# Binder edits at the surface of an MmcQ/YjbR family protein

The target is an MmcQ/YjbR family DNA-binding protein from Pseudomonadota.

Target sequence: MMTLRHKKGITYDIFVKMALAIPGVGESTSYGTCALKVKGKLMARLKEDGQSVVLRTSWEAREQRLALYPEVFYLTGHYRSHPWILMRLNTASSSLAKPAIIHAWQQCAS

Starting binder sequence: SEEEVRQKLYKLMTELNKIKREAKKSSKKKKRKKFLKQLEKIRKEIKKIIEENPELPPSIARYVVRKFKEVYKEVKNKAQ

Predicted starting complex, target first:
């Protein structure tokens, strides 16, 4: 039996379901795109093209994800100086996305 | 599998960062020896993983080795 771990990618709906399972996370919009907030702080938002999510992160976790999973996580120049990371939905497994979502929530709660 | 190997390495890098933070909080010689013993166990695990997985991208192998060396140096120097 093939597990879901061999299937690449998640949809934004799956991403949102995982995030909404965490207490205090709510759906919103931010500058015309879908967003998730915790206590008024932006936790994540969908990029305008619908292909990536911008997630809040610590500098350490960003370094690790960029280094170990470069096919999933990346940066653009705009985000280099800010504690955000981009995650490609079409290559992110649930096993990679779920810890990143929890981590983003933790950054907002601290 | 390659995904399992990357997850093992990710956990080891998280563990390295935890040791680095804990070592910054303590200046006691006895705690330094404990951290260095923990680091030696991690070094052996990294070496074994890299040796057992020759298909691992060289950039990933270089990153984990470099990160280990940085943490080890900081912990060793802080305990002076």

Every structure and binding outcome here is a computed prediction, with no measured affinity behind it.

## Contacts along helices 1 and 3

Problem 1. The starting binder is the first template, meaning the best design so far. What happens with glutamine in place of its Arg21 (helix 1) and leucine in place of its Ile60 (helix 3)?

Solution. Predicted binding is far weaker, so the template stays. Binder Arg21 forms a salt bridge with target Glu60, and binder Ile60 grazes target Ala67 and Leu68. The variant cannot be placed reliably on the target, leaving the cause unresolved.

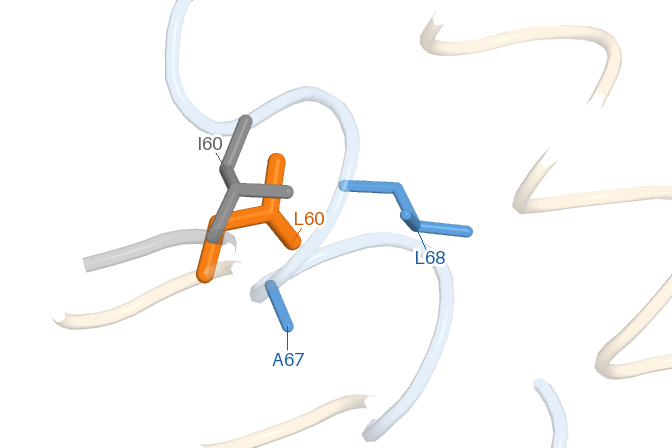
Leucine (orange) in place of binder Ile60 (gray), with target Ala67 and Leu68 (blue). In every panel, a dashed line is a polar contact in that particular model; the discussion ignores those that don't recur across predictions.

Problem 2. How does the binder fare with proline in place of Leu9 (helix 1) and phenylalanine in place of Tyr63 (helix 3)?

Solution. The pair makes predicted binding much weaker and is dropped. In the template, Leu9 brushes target Leu68, while Tyr63 hydrogen-bonds to target Glu63 and rests against it, Ala67 and Leu68. No dependable complex emerges. Proline, which lacks the backbone NH that a helix uses, is the likelier culprit.

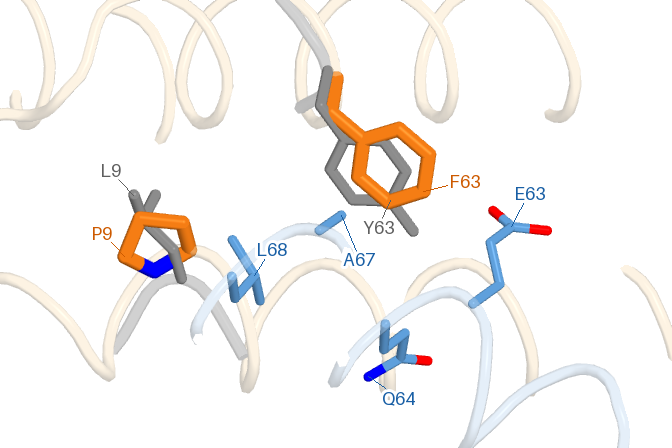
Phenylalanine in place of binder Tyr63 and proline in place of Leu9, overlaid on the template pose beside target Glu63, Gln64, Ala67 and Leu68.

Problem 3. What follows from glutamate in place of Arg6 and leucine in place of Met13, both in binder helix 1?

Solution. Far weaker predicted binding rules this pair out. Binder Arg6 hydrogen-bonds to the target's Leu68 backbone, lies against Tyr69 and pairs with Glu71; binder Met13 rests on target Gln64. The variant's placement is uncertain, but a glutamate would plausibly repel Glu71.

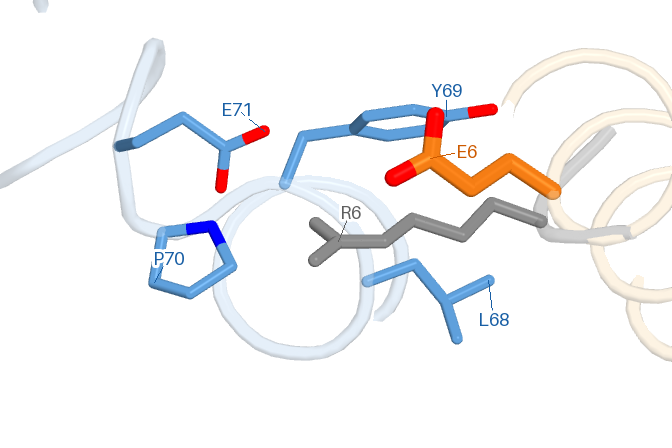
Glutamate in place of binder Arg6, overlaid on the template pose near target Leu68, Tyr69 and Glu71.

Problem 4. What is the effect of asparagine in place of binder Gln7 (helix 1) and histidine in place of Ile60?

Solution. Predicted binding is much weaker, and the template stands. Binder Gln7 has a backbone hydrogen bond with target Tyr69, while the variant has no trustworthy bound arrangement. Polar histidine may suit target Ala67 and Leu68 poorly, though the shorter amide could also contribute.

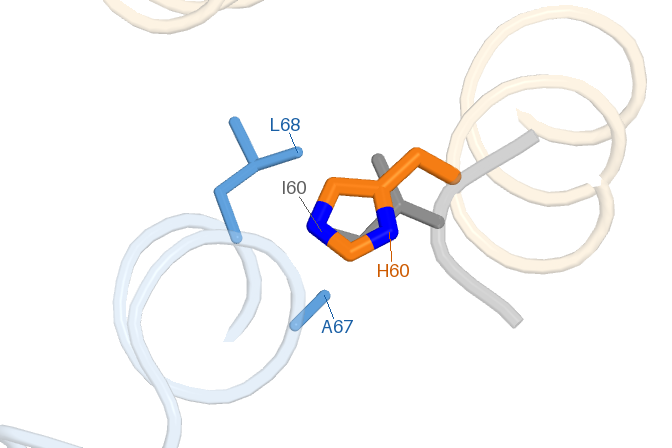
Histidine in place of binder Ile60, beside target Ala67 and Leu68.

Problem 5. Suppose the binder carries glutamate in place of Leu9 and leucine in place of Ile60. What changes?

Solution. Binding is predicted to be far weaker, and neither edit is kept. Both original side chains lightly touch target Leu68. With no reliable model of the new contacts, a charge in nonpolar surroundings and altered branching at binder position 60 are both possible causes.

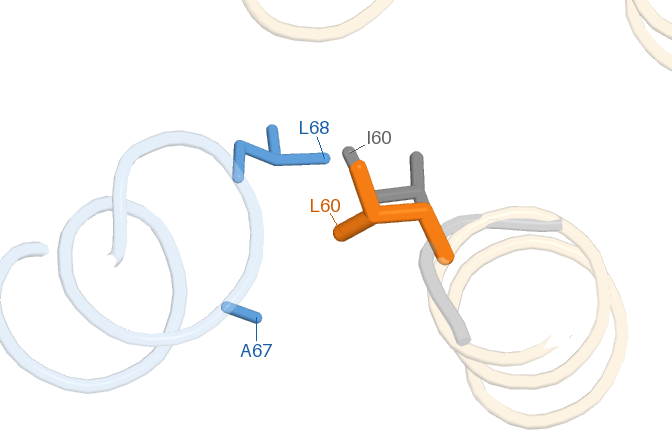
Leucine in place of binder Ile60, superimposed on the template pose with target Ala67 and Leu68.

Problem 6. In binder helix 1, what comes of proline in place of Glu3 and arginine in place of Tyr10?

Solution. The result is much weaker predicted binding, so the template remains. Binder Glu3 only skims target Tyr69, Ser93 and Ser95. Binder Tyr10 nestles against target Gln64, Arg65 and Leu68, with a backbone hydrogen bond to Gln64. The variant finds no convincing fit, perhaps because it trades a ring for a positive charge beside Arg65.

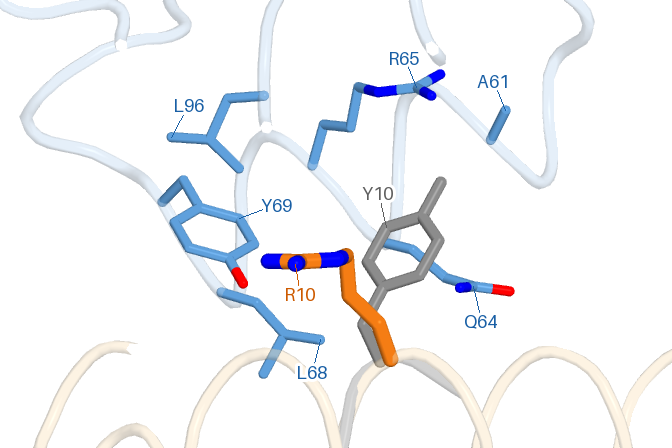
Arginine in place of binder Tyr10, overlaid on the template pose among target Gln64, Arg65, Leu68 and Tyr69.

Problem 7. What does threonine in place of binder Tyr63 do alone?

Solution. Predicted binding is about the same, and the template is retained. Threonine keeps the packing on target Ala67 but gives up tyrosine's contacts with Glu63 and Leu68, and binder Gln7 loses its backbone bond with target Tyr69. Binder Leu9 now presses on target Leu68, and binder Met13 on target Glu63 and Ala67, which may compensate.

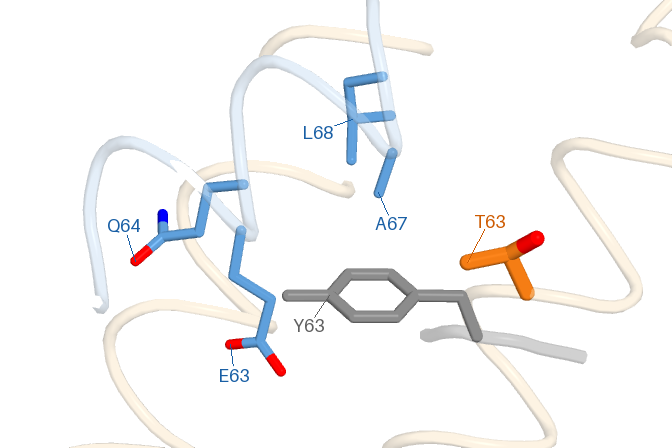
Threonine in place of binder Tyr63, with target Glu63, Gln64, Ala67 and Leu68.

Problem 8. How do lysine in place of Glu3 and glutamate in place of Arg6 affect the binder?

Solution. They leave predicted binding far weaker and are discarded. Binder Glu3 is peripheral, whereas Arg6 engages target Leu68, Tyr69 and Glu71. As in trial 3, a design with Glu6 has no credible docking, which supports repulsion from Glu71 without isolating it.

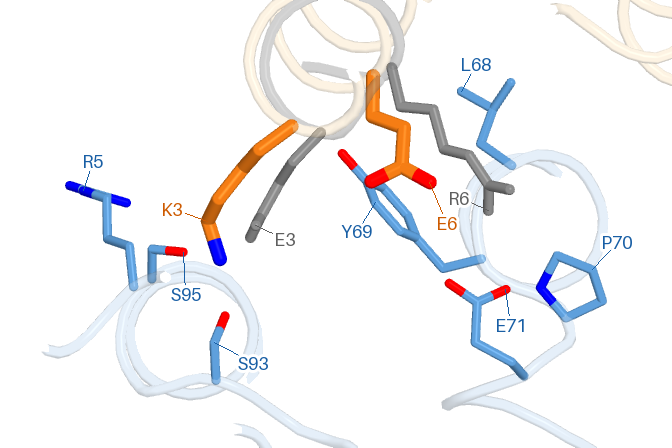
Glutamate in place of binder Arg6 and lysine in place of Glu3, overlaid on the template pose near target Tyr69, Glu71, Ser93 and Ser95.

## Facing the target helix from Glu60 to Leu68

Problem 9. What happens with phenylalanine in place of both Tyr10 and Tyr63 of the binder?

Solution. Predicted binding is stronger, and this design becomes the template. Binder Phe10 retains tyrosine's contacts with target Gln64, Arg65 and Leu68. Binder Phe63 loses the hydrogen bond to target Glu63 and packs against Glu63, Gln64 and Ala67, leaving Leu68. Binder Lys67 also settles against target Glu63. The rings appear sufficient without their hydroxyls, though neither edit can be credited alone.

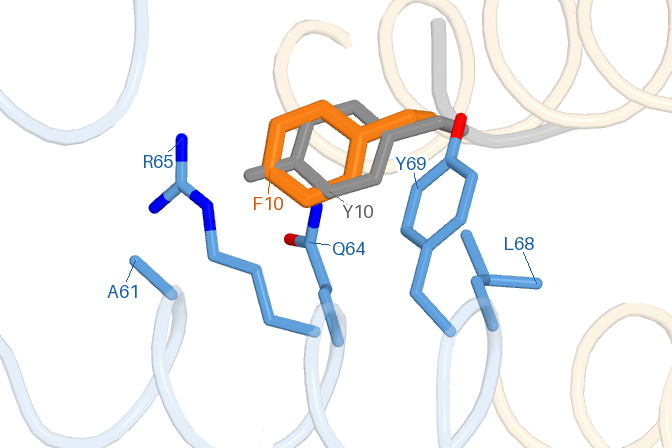
Phenylalanine in place of binder Tyr10, among target Gln64, Arg65, Leu68 and Tyr69.

Problem 10. How does this template respond to glutamate in place of Ile60?

Solution. Predicted binding becomes far weaker, so isoleucine stays. In this template Ile60 packs against target Leu68; with glutamate, no reliable complex is found. Burying a carboxylate against that nonpolar side chain is probably costly.

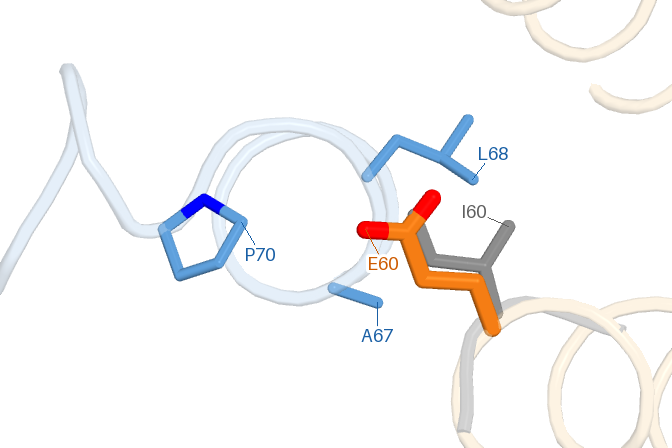
Glutamate in place of binder Ile60, superimposed on the template pose by target Ala67, Leu68 and Pro70.

Problem 11. What is expected from asparagine in place of binder Arg21?

Solution. Predicted binding is essentially unchanged, and the edit is not adopted. Arg21 has no lasting target contact in this template, and asparagine only brushes target Glu60, so there may be little to lose. Elsewhere, binder Glu3 loses its hydrogen bond to target Ser93.

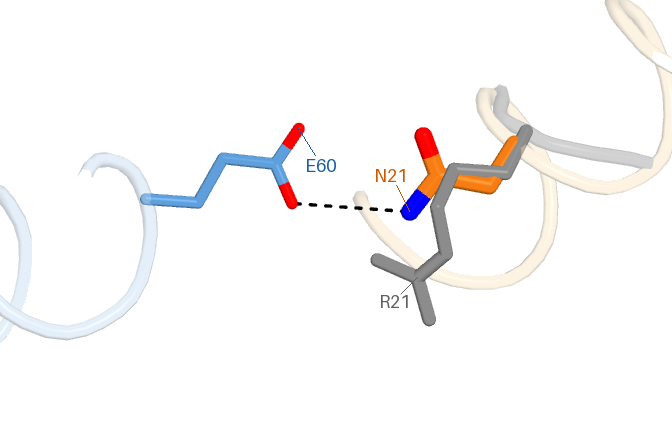
Asparagine in place of binder Arg21, near target Glu60.

Problem 12. Where do lysine in place of Glu3 and leucine in place of Phe10 leave the binder?

Solution. Its predicted binding is much weaker, and the template holds. Binder Glu3 here hydrogen-bonds to target Ser93 and Ser95, while binder Phe10 covers target Gln64, Arg65 and Leu68. The variant's position is unresolved. Leucine may be a poor substitute for a flat ring, but the charge reversal could matter too.

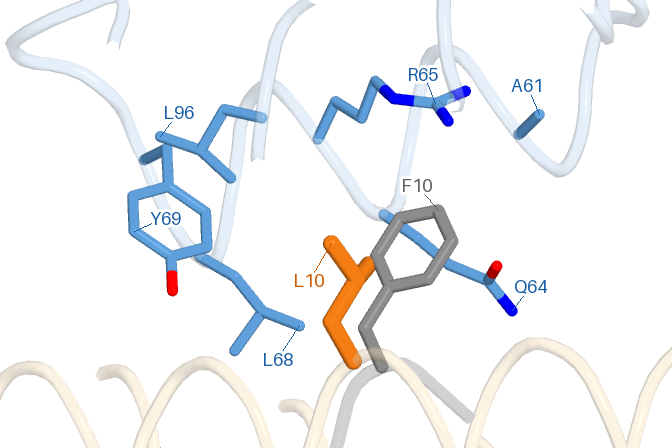
Leucine in place of binder Phe10, with target Gln64, Arg65, Leu68 and Tyr69.

Problem 13. What results from lysine in place of binder Asn17 (helix 1) and arginine in place of Lys67 (helix 3)?

Solution. Far weaker binding is predicted, and both edits are dropped. Binder Asn17 lies against target Glu60 and hydrogen-bonds to Gln64; binder Lys67 packs and forms a salt bridge with target Glu63. Positive side chains look reasonable near these glutamates, yet no dependable fit emerges, and the contacts do not say why.

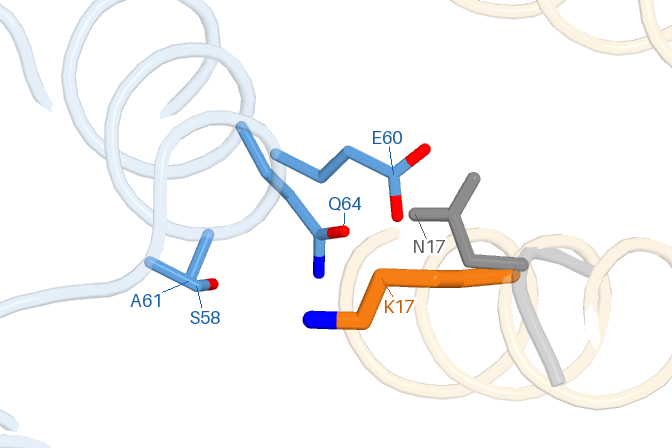
Lysine in place of binder Asn17, near target Glu60, Ala61 and Gln64.

## Around target Gln64 and the interface rim

Problem 14. In binder helix 1, what do valine in place of Gln7 and glutamine in place of Thr14 do?

Solution. They make predicted binding weaker, so the template is kept. Binder Gln7's backbone hydrogen bond with target Tyr69 and Thr14's hydrogen bond to target Gln64 give way to glancing contacts. Binder Glu3 also lets go of target Ser93 and Ser95. The lost polar contacts may together explain the decline.

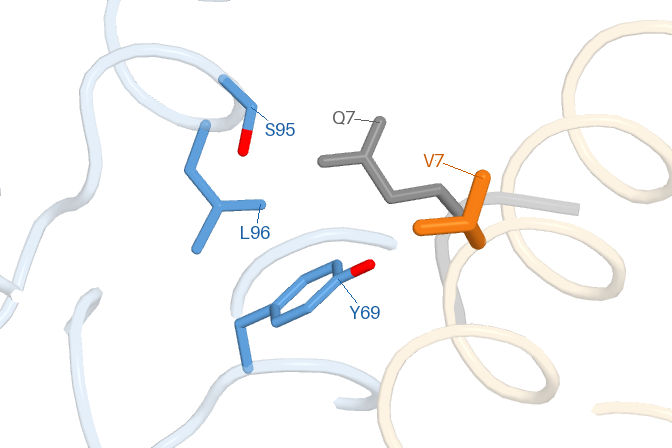
Valine in place of binder Gln7, beside target Tyr69, Ser95 and Leu96.

Problem 15. How does the binder fare with valine in place of Met13?

Solution. Predicted binding is stronger, and valine joins the template. Like methionine, it rests on target Gln64. Binder Phe10 gains packing on target Tyr69, and binder Arg66 gains a salt bridge with target Glu63. Binder Glu3 loses its bonds to target Ser93 and Ser95, and Lys67 its packing on target Glu63. The compact side chain may let the helices seat more favorably.

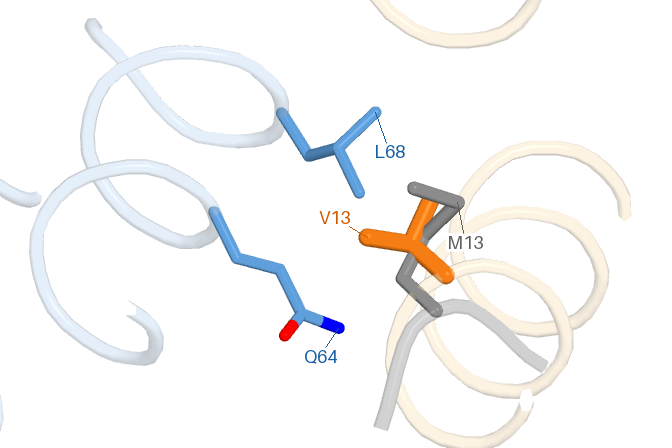
Valine in place of binder Met13, with target Gln64 and Leu68.

Problem 16. What follows from methionine in place of binder Phe10 and tyrosine in place of Lys67?

Solution. This trial gives much weaker predicted binding and is set aside. Binder Phe10 spans target Gln64, Arg65, Leu68 and Tyr69, and binder Lys67 pairs with target Glu63. The variant cannot be positioned with confidence; losing the ring, the charge or both could be responsible.

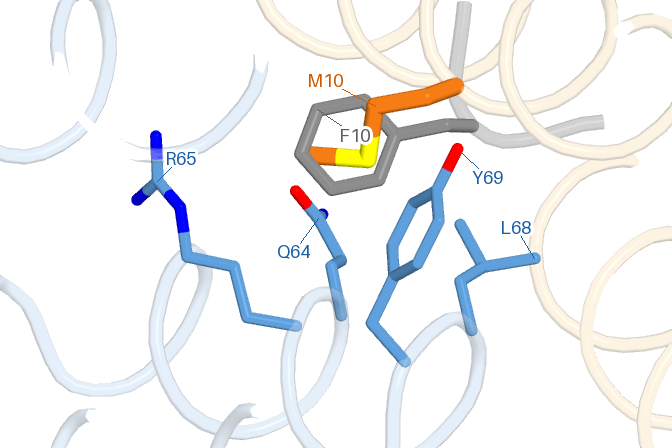
Methionine in place of binder Phe10, among target Gln64, Arg65, Leu68 and Tyr69.

Problem 17. What happens with tyrosine in place of both Thr14 and Asn17 of the binder?

Solution. Predicted binding is far weaker, leaving the template as it is. Binder Tyr14 loses threonine's hydrogen bond and just grazes target Gln64. Binder Tyr17 keeps the packing on target Glu60, adds Gln64 and hydrogen-bonds to Glu63, which binder Lys67 now also leans on. However, binder Gln7 loses its backbone bond with target Tyr69, Phe10 its packing there, and Phe63 its packing on target Gln64. The bulky rings may gain local contacts at the expense of the overall fit.

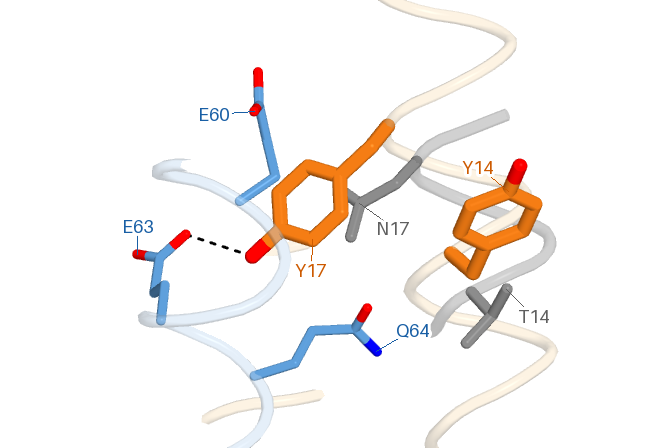
Tyrosine in place of binder Thr14 and Asn17, near target Glu60, Glu63 and Gln64.

Problem 18. What is the effect of leucine in place of binder Lys24 (helix 1) and lysine in place of Pro58 (helix 3)?

Solution. Stronger predicted binding makes this the template. Neither position holds a persistent target contact before or after, although binder Lys20 gains a salt bridge with target Glu60. Direct contacts do not explain the gain; an indirect effect, such as a steadier helix without proline, is possible.

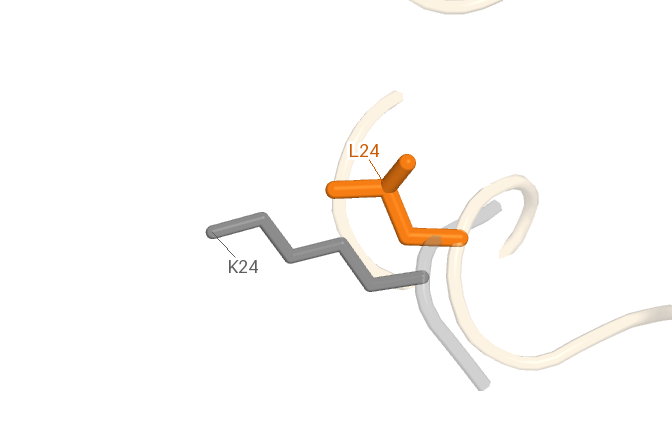
Leucine in place of binder Lys24, with no target residue close enough to draw.

## The whole interface

The best design comes from trial 18 and carries Phe10, Val13, Leu24, Lys58 and Phe63. Its predicted binding is far stronger than the starting binder's, and its interface is modelled with confidence.

Final binder sequence: SEEEVRQKLFKLVTELNKIKREALKSSKKKKRKKFLKQLEKIRKEIKKIIEENPELPKSIARFVVRKFKEVYKEVKNKAQ

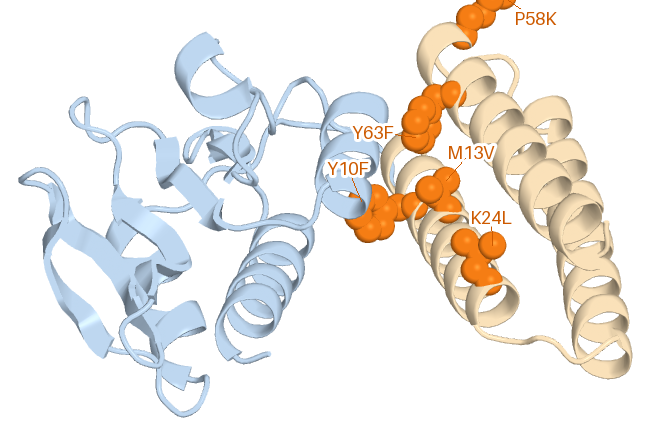
The final complex, with the target pale blue, the binder pale orange and side chains that differ from the start as orange spheres.

The predictions favor a nonpolar center on the binder. Phe10 lies across target Gln64, Arg65, Leu68 and Tyr69, compact Val13 meets target Gln64, and Ile60 meets target Leu68. Binder Phe63 covers target Glu63, Gln64 and Ala67, although threonine is tolerated there in the starting design.

Around that center, they favor positive side chains facing the target's glutamates: binder Arg6 with Glu71, Lys67 with Glu63, and Lys20 and Arg21 with Glu60, though Arg21 appears replaceable. Modest polar residues complete the surface, with binder Gln7 hydrogen-bonding to target Tyr69, Thr14 to target Gln64, and Asn17 resting on target Glu60.

The clearest thing the predictions disfavor is a negative charge at binder position 60. On the less certain evidence of paired edits, they also disfavor glutamate at binder position 6, proline or glutamate at 9, a nonaromatic side chain at 10, and larger residues at 14 and 17.